Researcher: The target is a bacterial L-dopachrome isomerase, and the site is a mostly helical patch with adjoining loops.

Target sequence: MPYLHVHTNVVVGNHTDFLTLCSQATAAALSKPESYVMVELSDQQSMLFAGSDMPLAFVELKSLGLTTGQTAALSKQISELLCEQLHIDPARIYIEFAAPERAMFGWKGGTF

Starting antibody Fv: VH: QVQLKQSDAELVKPGASVKISCKASGYNIALFSTHWVKQKPEQGLDWIGYILPLLGKIKYNEKFKDKVTLTADKSSSTASMHLNSLTSEDSAVYFCKRGRTGLGYWGQGTTLTVSS VL: DILMTQSHKFMSTSVGDRVSITCKASQDVSYLFAWYQQKPGRSPKVLIYSATSRYTGVPDRFTGSGSGTDFTLTISNVQSEDLTDYFCQQVSKDPLTFGVGTKLELK

Predicted starting complex, target first:
């Protein structure tokens, strides 16, 4: 059910390593099995923030049952991961959180 | 909250080996690199290397590659540094820290004294 | 290896002053650079990461500037608790390297 998408203008040197870390980190942060986690990386994207192309990221995290009580901690965890792995200043990271309605989220040919 | 708690000060003889431990709490140590730093009085800070357990990555500063072995135990949430063939040059304070910059997450330090 | 040079091992200042500590990298490290404060008998604490970004809880009298090879930590309105050691570090290339430190002392 969790889906993490990282958009960045940074070149990610080892995609498999980065995706592996993101998948495990997402599972741990949401207390959900990694078997439910999907991760996507869009690196080397044409991006500006505040008129600057210094390293930056836009992140989407979608998960059924995600609450606003969780998002401050998730924002910190994801920002620290990107700072450590991609050397992106947390001040240049935006994160959008979403909790889809079950009937609007499909899996295995059905909805939840 | 993230905390790194290191093992107690050690007094050891030349030629011996020692293990310095760093117990992490408040996060999963498998997902973050643990870095080690040596500090001697008036000689500043030396980066020793890191371990990133999930990916099986270990890297050593060439200066320490024959002196140090880094390990981590996910079940005890503990990263460890083994120093071999100790000499007086190994007397220092050793720190563990999370990540390249640490983002404020350093252990309290472990003083190692090598004396005959 | 990238050499990090802090040109002054000691600097004298007074409470209320403005002081600037400099650090020069032997190679371009972009913004992959940090400043640390260390009090006697304690571990280093990060003040500035990514060359200019203040770590959480660090007073705004601490300002980082520069990129590439030339970096400056500026302390405005120096307080008595600021009279301690400051280190720079590059995090661009392995081995990660530190400056030898600058001690701020009371004039």
């Amino acid at each position: 059910m969790p889906y993490l998408h990282v958009h960045t203008n940074v070149v990610v040197g080892n995609h498999t390593d980065f995706l592996t870390l993101c998948s495990q980190a997402t599972a741990a942060a949401l207390s959900k099995p990694e078997s439910y986690v999907m991760v996507e990386l869009s690196d080397q994207q044409s991006m500006l923030f505040a008129g600057s192309d210094m390293p930056l990221a836009f992140v989407e995290l979608k998960s059924l049952g995600l609450t606003t009580g969780q998002t401050a901690a998730l924002s910190k965890q994801i920002s620290e991961l990107l700072c450590e792995q991609l050397h992106i200043d947390p001040a240049r990271i935006y994160i959008e959180f979403a909790a889809p309605e079950r009937a609007m989220f499909g899996w295995k040919g059905g909805t939840f | 909250q993230v905390q790194l708690k290191q093992s107690d000060a050690e007094l050891v003889k030349p030629g011996a080996s020692v293990k310095i431990s760093c117990k992490a709490s408040g996060y999963n140590i498998a997902l973050f690199s643990t870095h080690w730093v040596k500090q001697k009085p008036e000689q500043g800070l030396d980066w020793i290397g890191y371990i990133l357990p999930l990916l099986g990555k270990i890297k050593y500063n060439e200066k320490f590659k024959d002196k140090v072995t880094l390990t981590a135990d996910k079940s005890s949430s503990t990263a460890s540094m083994h120093l071999n063939s100790l000499t007086s040059e190994d007397s220092a304070v050793y720190f563990c820290k999370r990540g390249r910059t640490g983002l404020g997450y350093w252990g309290q330090g472990t003083t190692l004294t090598v004396s005959s | 290896d990238i050499l990090m040079t802090q040109s002054h091992k000691f600097m004298s200042t007074s409470v209320g002053d403005r002081v600037s500590i400099t650090c020069k990298a032997s190679q371009d490290v972009s913004y992959l650079f940090a400043w640390y404060q260390q009090k006697p008998g304690r571990s280093p604490k990060v003040l500035i990461y990514s060359a200019t970004s203040r770590y959480t809880g660090v007073p705004d009298r601490f300002t980082g500037s520069g990129s590439g090879t030339d970096f400056t930590l500026t302390i405005s309105n120096v307080q008595s608790e600021d009279l301690t050691d400051y280190f720079c570090q590059q995090v661009s290339k392995d081995p990660l390297t530190f400056g030898v430190g600058t001690k701020l002392e009371l004039k």

Modeller: All structures and binding effects here are computed, not measured. Numbering is sequential along each chain; HC and LC mark the binder's heavy and light chains, and unprefixed residues are the target's.

Researcher: Does HC L52K + LC S50K cost us any binding?

Modeller: Yes, predicted binding drops sharply. HC L52 rests against L21 and LC S50 grazes D89, but the variant cannot be placed reliably. Charge may suit hydrophobic L21 poorly. The start remains our template, the best design so far.

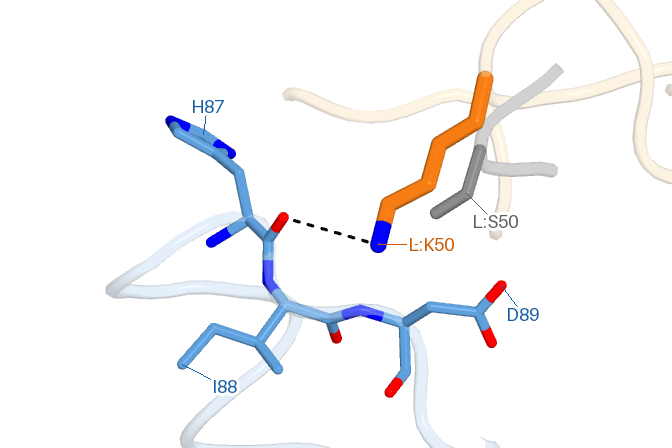
LC S50K, old side chain gray and new orange, with target H87, I88 and D89 in blue. Throughout, dashed lines are the polar contacts of just the one model drawn; the text goes by what most predictions agree on, which may be fewer bonds.

Researcher: Give me a call on LC Y31V + LC S50K: keep, cut, or indifferent?

Modeller: Cut; modelled binding worsens greatly. Valine removes the ring lying against M54, and no dependable pose emerges. Both rounds share LC S50K, but neither isolates it.

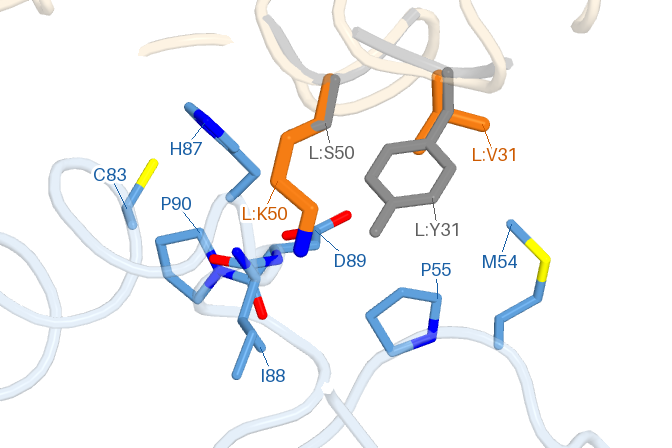
LC Y31V + LC S50K overlaid on the template's pose, near M54 and D89.

Researcher: What's the binding verdict on HC G99S + HC Y105L?

Modeller: Unfavorable: weaker predicted binding. Serine contacts E84 more than glycine does, but leucine forfeits tyrosine's hydrogen bonds to K76 and E80. E84 also trades its bond to the HC R100 backbone for bonds to HC S33.

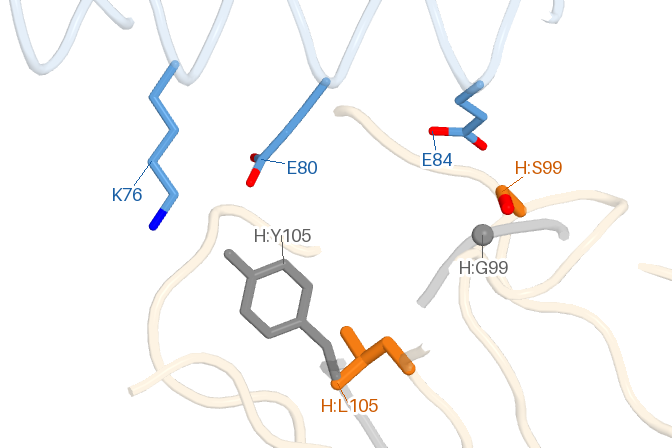
HC G99S + HC Y105L with K76, E80 and E84.

Researcher: Predict the effect of HC L55K + LC Y49V on complex formation.

Modeller: It is predicted to be strongly disfavored. HC L55 covers D17, T20 and L21, while framework residue LC Y49 meets P90. Both substitutions may weaken nonpolar packing, though the new arrangement is uncertain.

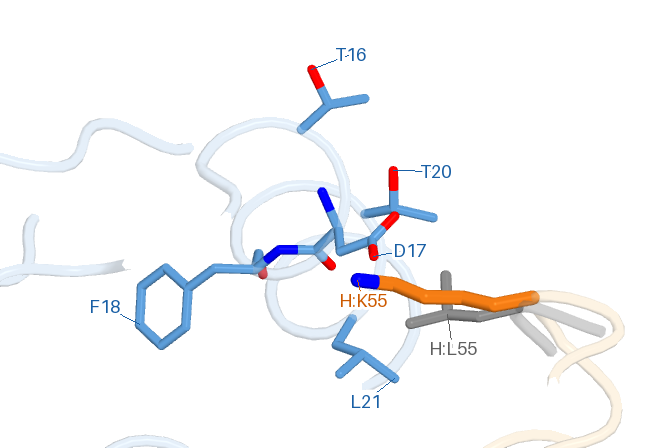
HC L55K overlaid on the template's pose, near D17, T20 and L21.

Researcher: Does HC L55Y + LC Y31M cost us anything?

Modeller: Yes, a large predicted loss, without a trustworthy pose. Tyrosine may fit poorly where leucine meets T20 and L21, or methionine may not replace the ring against M54.

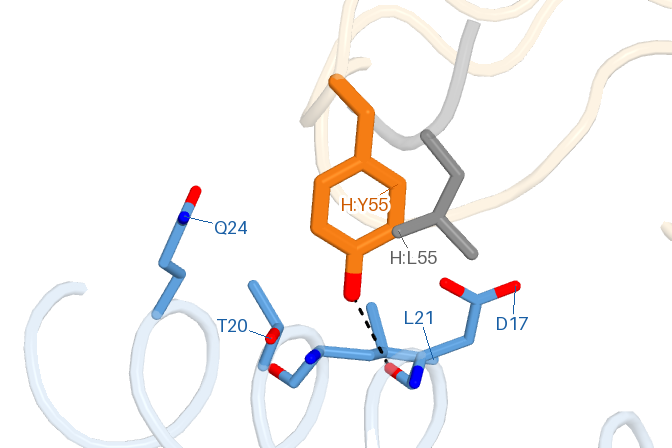
HC L55Y with D17, T20, L21 and Q24.

Researcher: Keep, cut, or indifferent on HC L54M + LC Y31W?

Modeller: Cut; computed binding worsens. Tryptophan extends beyond M54 to P55 and H87, but methionine loses T20 while retaining L21 and Q24. The HC Y105 hydrogen bond to E80 also disappears.

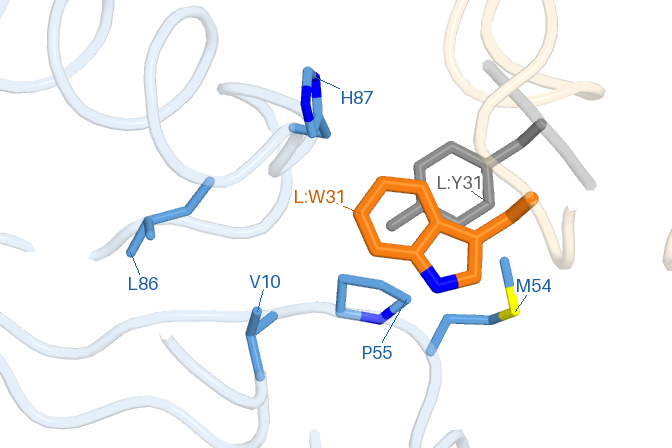
LC Y31W with M54, P55 and H87.

Researcher: What's the verdict on HC L52E + LC S53D?

Modeller: Unfavorable: much weaker predicted binding. The pose is unresolved, but one carboxylate replaces leucine beside nonpolar L21, and another replaces a serine hydrogen-bonded to D89, plausibly causing repulsion.

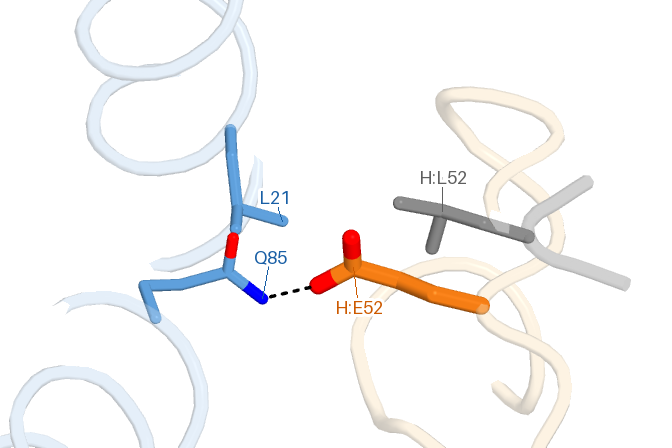
HC L52E with L21 and Q85.

Researcher: How should LC L32I + LC S53E affect complex formation?

Modeller: It is expected to be heavily disfavored, with no reliable placement. Again an acid replaces D89's hydrogen-bond partner, while isoleucine's branching may disturb the leucine contact with H87.

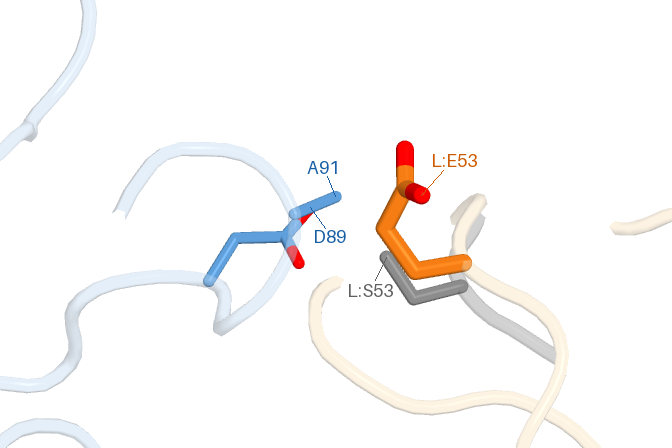
LC S53E with D89 and A91.

Researcher: Is there a binding cost to HC L54W + LC L32G?

Modeller: Yes, a steep predicted one. Tryptophan may crowd T20, L21 and Q24, and glycine removes the side chain touching H87. No credible structure distinguishes these explanations.

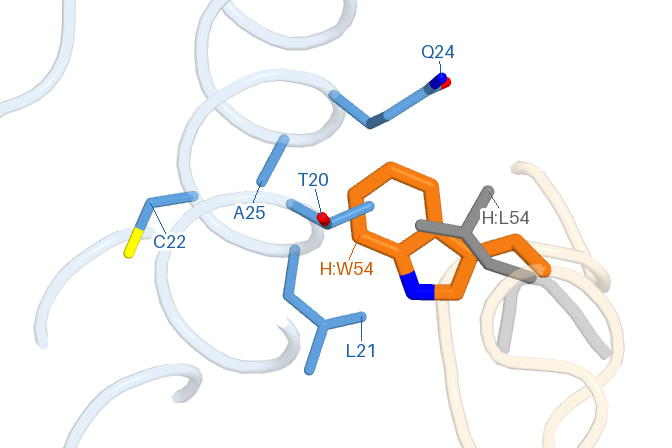
HC L54W overlaid on the template's pose, near T20, L21 and Q24.

Researcher: Your call on HC G99K + LC Y49V?

Modeller: Cut; modelled binding is far worse and the pose uncertain. HC G99 only brushes E84; lysine offers a complementary charge but may lack room. The ring against P90 is also removed again.

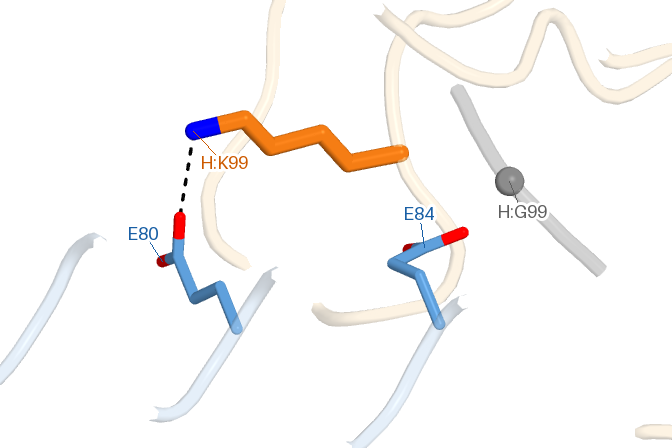
HC G99K with E80 and E84.

Researcher: What's the binding verdict on HC L54A + LC L32K?

Modeller: Favorable: stronger predicted binding, so both enter the template. Alanine exchanges leucine's packing against T20, L21 and Q24 for a hydrogen bond from its backbone to Q24, perhaps by allowing a closer approach. Lysine preserves the H87 contact. E84 gains a hydrogen bond from HC S33 and packing from HC T101, although HC Y105 loses its bond to E80. Neither substitution can take sole credit.

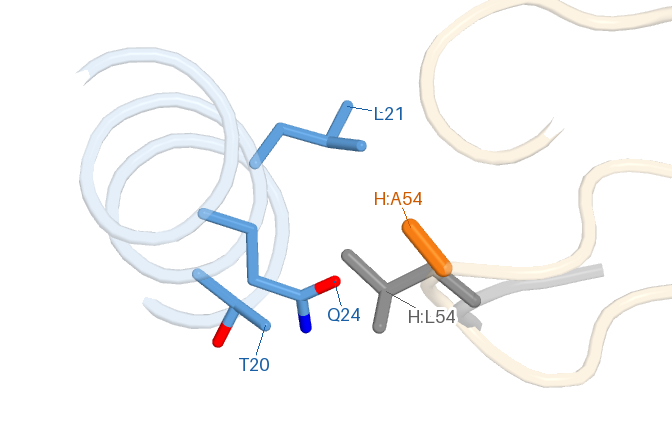
HC L54A with T20, L21 and Q24.

Researcher: Predict complex formation with HC S33Y + LC Y31L.

Modeller: It is predicted to be strongly disfavored. The new tyrosine leans on E84 instead of hydrogen-bonding, and leucine merely skims M54 where LC Y31 has no stable contact. The HC A54 bond to Q24 goes, as does packing of HC T101 on E84 and LC K32 on H87, suggesting a shifted interface.

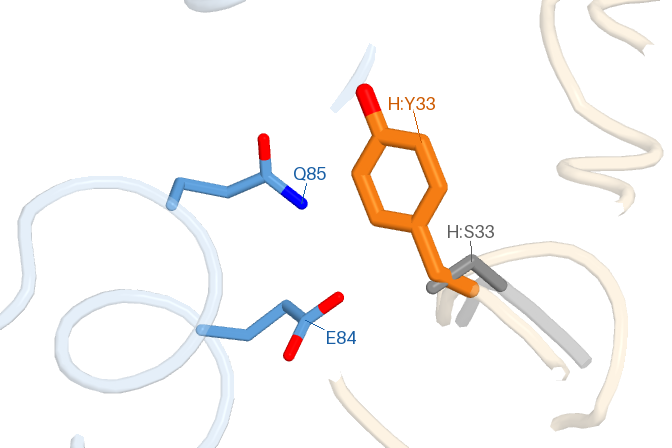
HC S33Y with E84 and Q85.

Researcher: Does HC R100Q + LC K32Q cost us anything?

Modeller: Yes, predicted binding falls. HC Q100 keeps the backbone bond to E84 but lacks arginine's packing against H87, which LC Q32 still touches. HC T101 leaves E84, while LC Y49 gains C83.

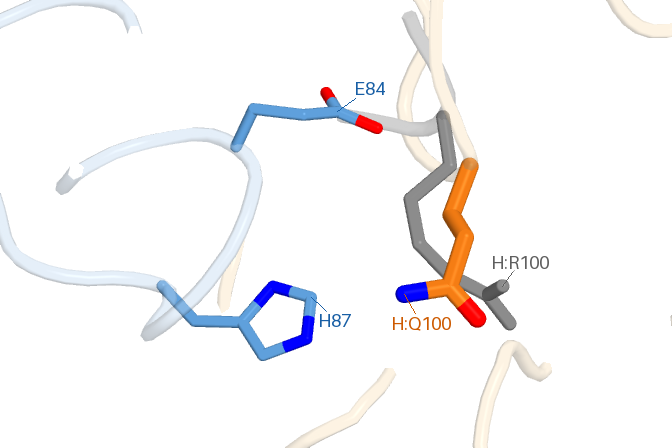
HC R100Q with E84 and H87.

Researcher: Keep, cut, or indifferent on HC R100K + LC T52S?

Modeller: Indifferent; computed binding is about flat, and the template stays. Lysine likewise keeps the E84 backbone bond and loses H87, so positive charge may matter more than that packing. Neither residue at LC 52 makes a lasting contact, and LC Y49 shifts its packing from D89 to C83.

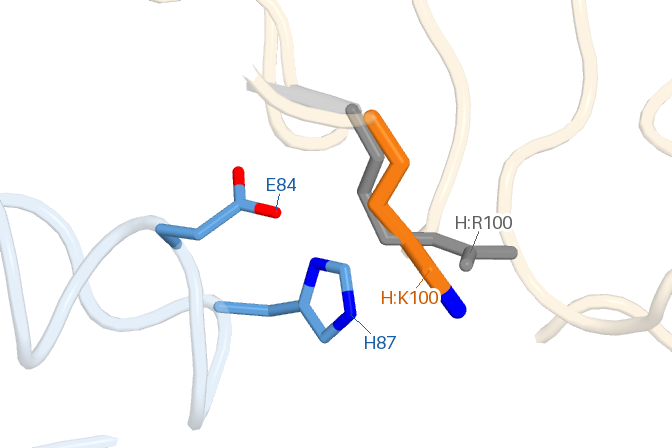
HC R100K with E84 and H87.

Researcher: What's the verdict on HC L103F + LC P95E?

Modeller: Favorable: stronger modelled binding, and both join the template. Phenylalanine sits against C83 as leucine does, while LC 95 has no steady contact before or after. HC F32 gains packing on L81, and LC Y31 a hydrogen bond to the H87 backbone. The benefit may be indirect and cannot be assigned to either substitution.

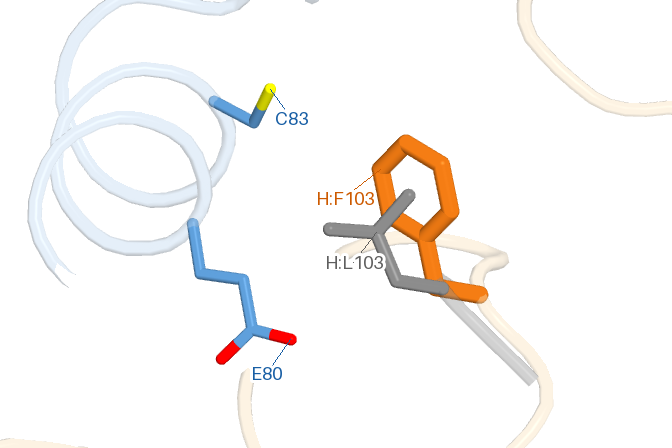
HC L103F with E80 and C83.

Researcher: What should HC F103R + LC K32L do to complex formation?

Modeller: It is predicted to be essentially unaffected, so the template stands. Arginine still meets C83 and leucine H87, suggesting that either hydrophobic side chains or long charged ones can supply this packing.

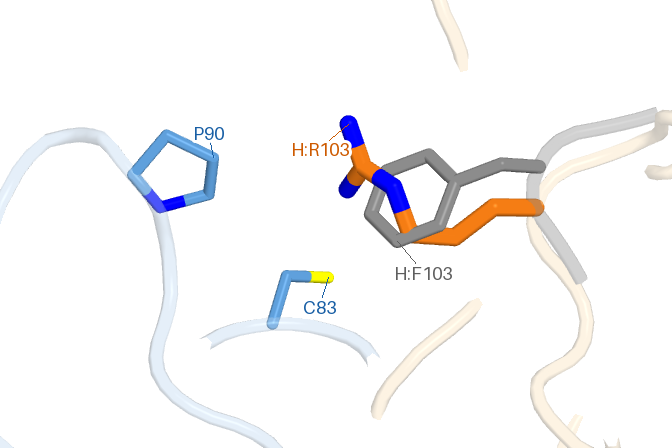
HC F103R with C83 and P90.

Researcher: Does HC A54V + LC Y31F cost us any binding?

Modeller: Yes, predicted binding weakens. Valine touches Q24 without alanine's backbone bond. Phenylalanine, lacking the hydroxyl, loses the bond to the H87 backbone and moves from P55 and H87 to M54. HC Y105 regains its E80 bond, apparently without compensating.

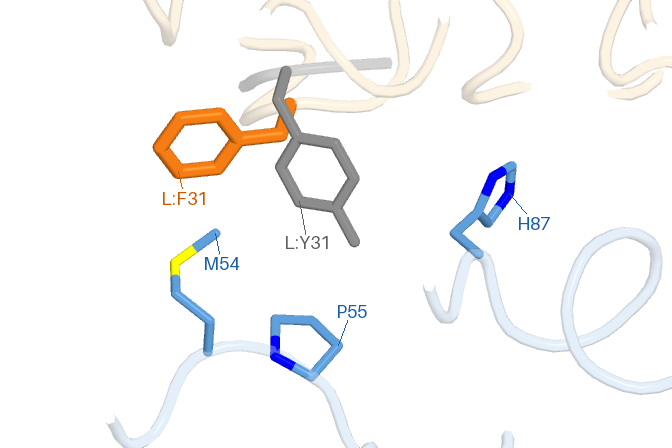
LC Y31F with M54, P55 and H87.

Researcher: Which design is best overall?

Modeller: The one carrying HC L54A + HC L103F + LC L32K + LC P95E. It is predicted to bind far better than the start, with a confidently modelled interface.

Final sequence: VH: QVQLKQSDAELVKPGASVKISCKASGYNIALFSTHWVKQKPEQGLDWIGYILPALGKIKYNEKFKDKVTLTADKSSSTASMHLNSLTSEDSAVYFCKRGRTGFGYWGQGTTLTVSS VL: DILMTQSHKFMSTSVGDRVSITCKASQDVSYKFAWYQQKPGRSPKVLIYSATSRYTGVPDRFTGSGSGTDFTLTISNVQSEDLTDYFCQQVSKDELTFGVGTKLELK

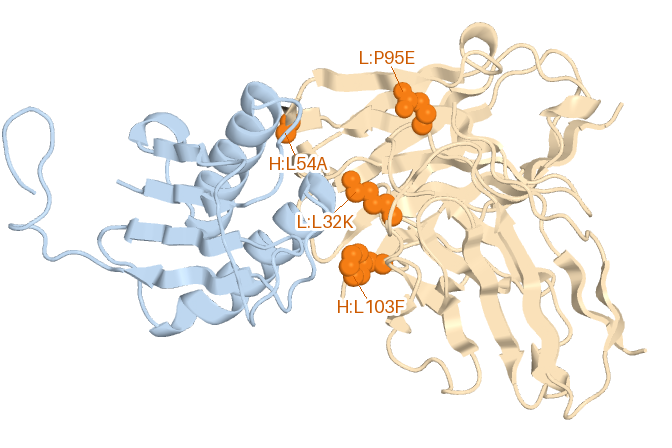
The final complex, target pale blue and binder pale orange, with side chains differing from the start as orange spheres.

Researcher: What does this target want from a binder?

Modeller: Along one helix, the predictions favor leucine packing, from HC L31 on Q24 and A25 and from HC L55 on T20 and L21. They also favor a small HC 54 whose backbone reaches Q24, and a salt bridge from HC K57 to D17.

Along the other helix, they favor positive charge, with HC R98 pairing with E80 and a basic HC 100 bonding to E84. HC F32, HC T101 and a large HC 103 supply packing. At H87, they prefer tyrosine at LC 31 and lysine or leucine at LC 32.

They discourage charge at HC 52, lysine or tyrosine at HC 55, bulk at HC 33, HC 54 or HC 99, acids at LC 53 facing D89, lysine at LC 50 and valine at LC 49. Every round pairs two substitutions, so these single-position preferences remain inferences.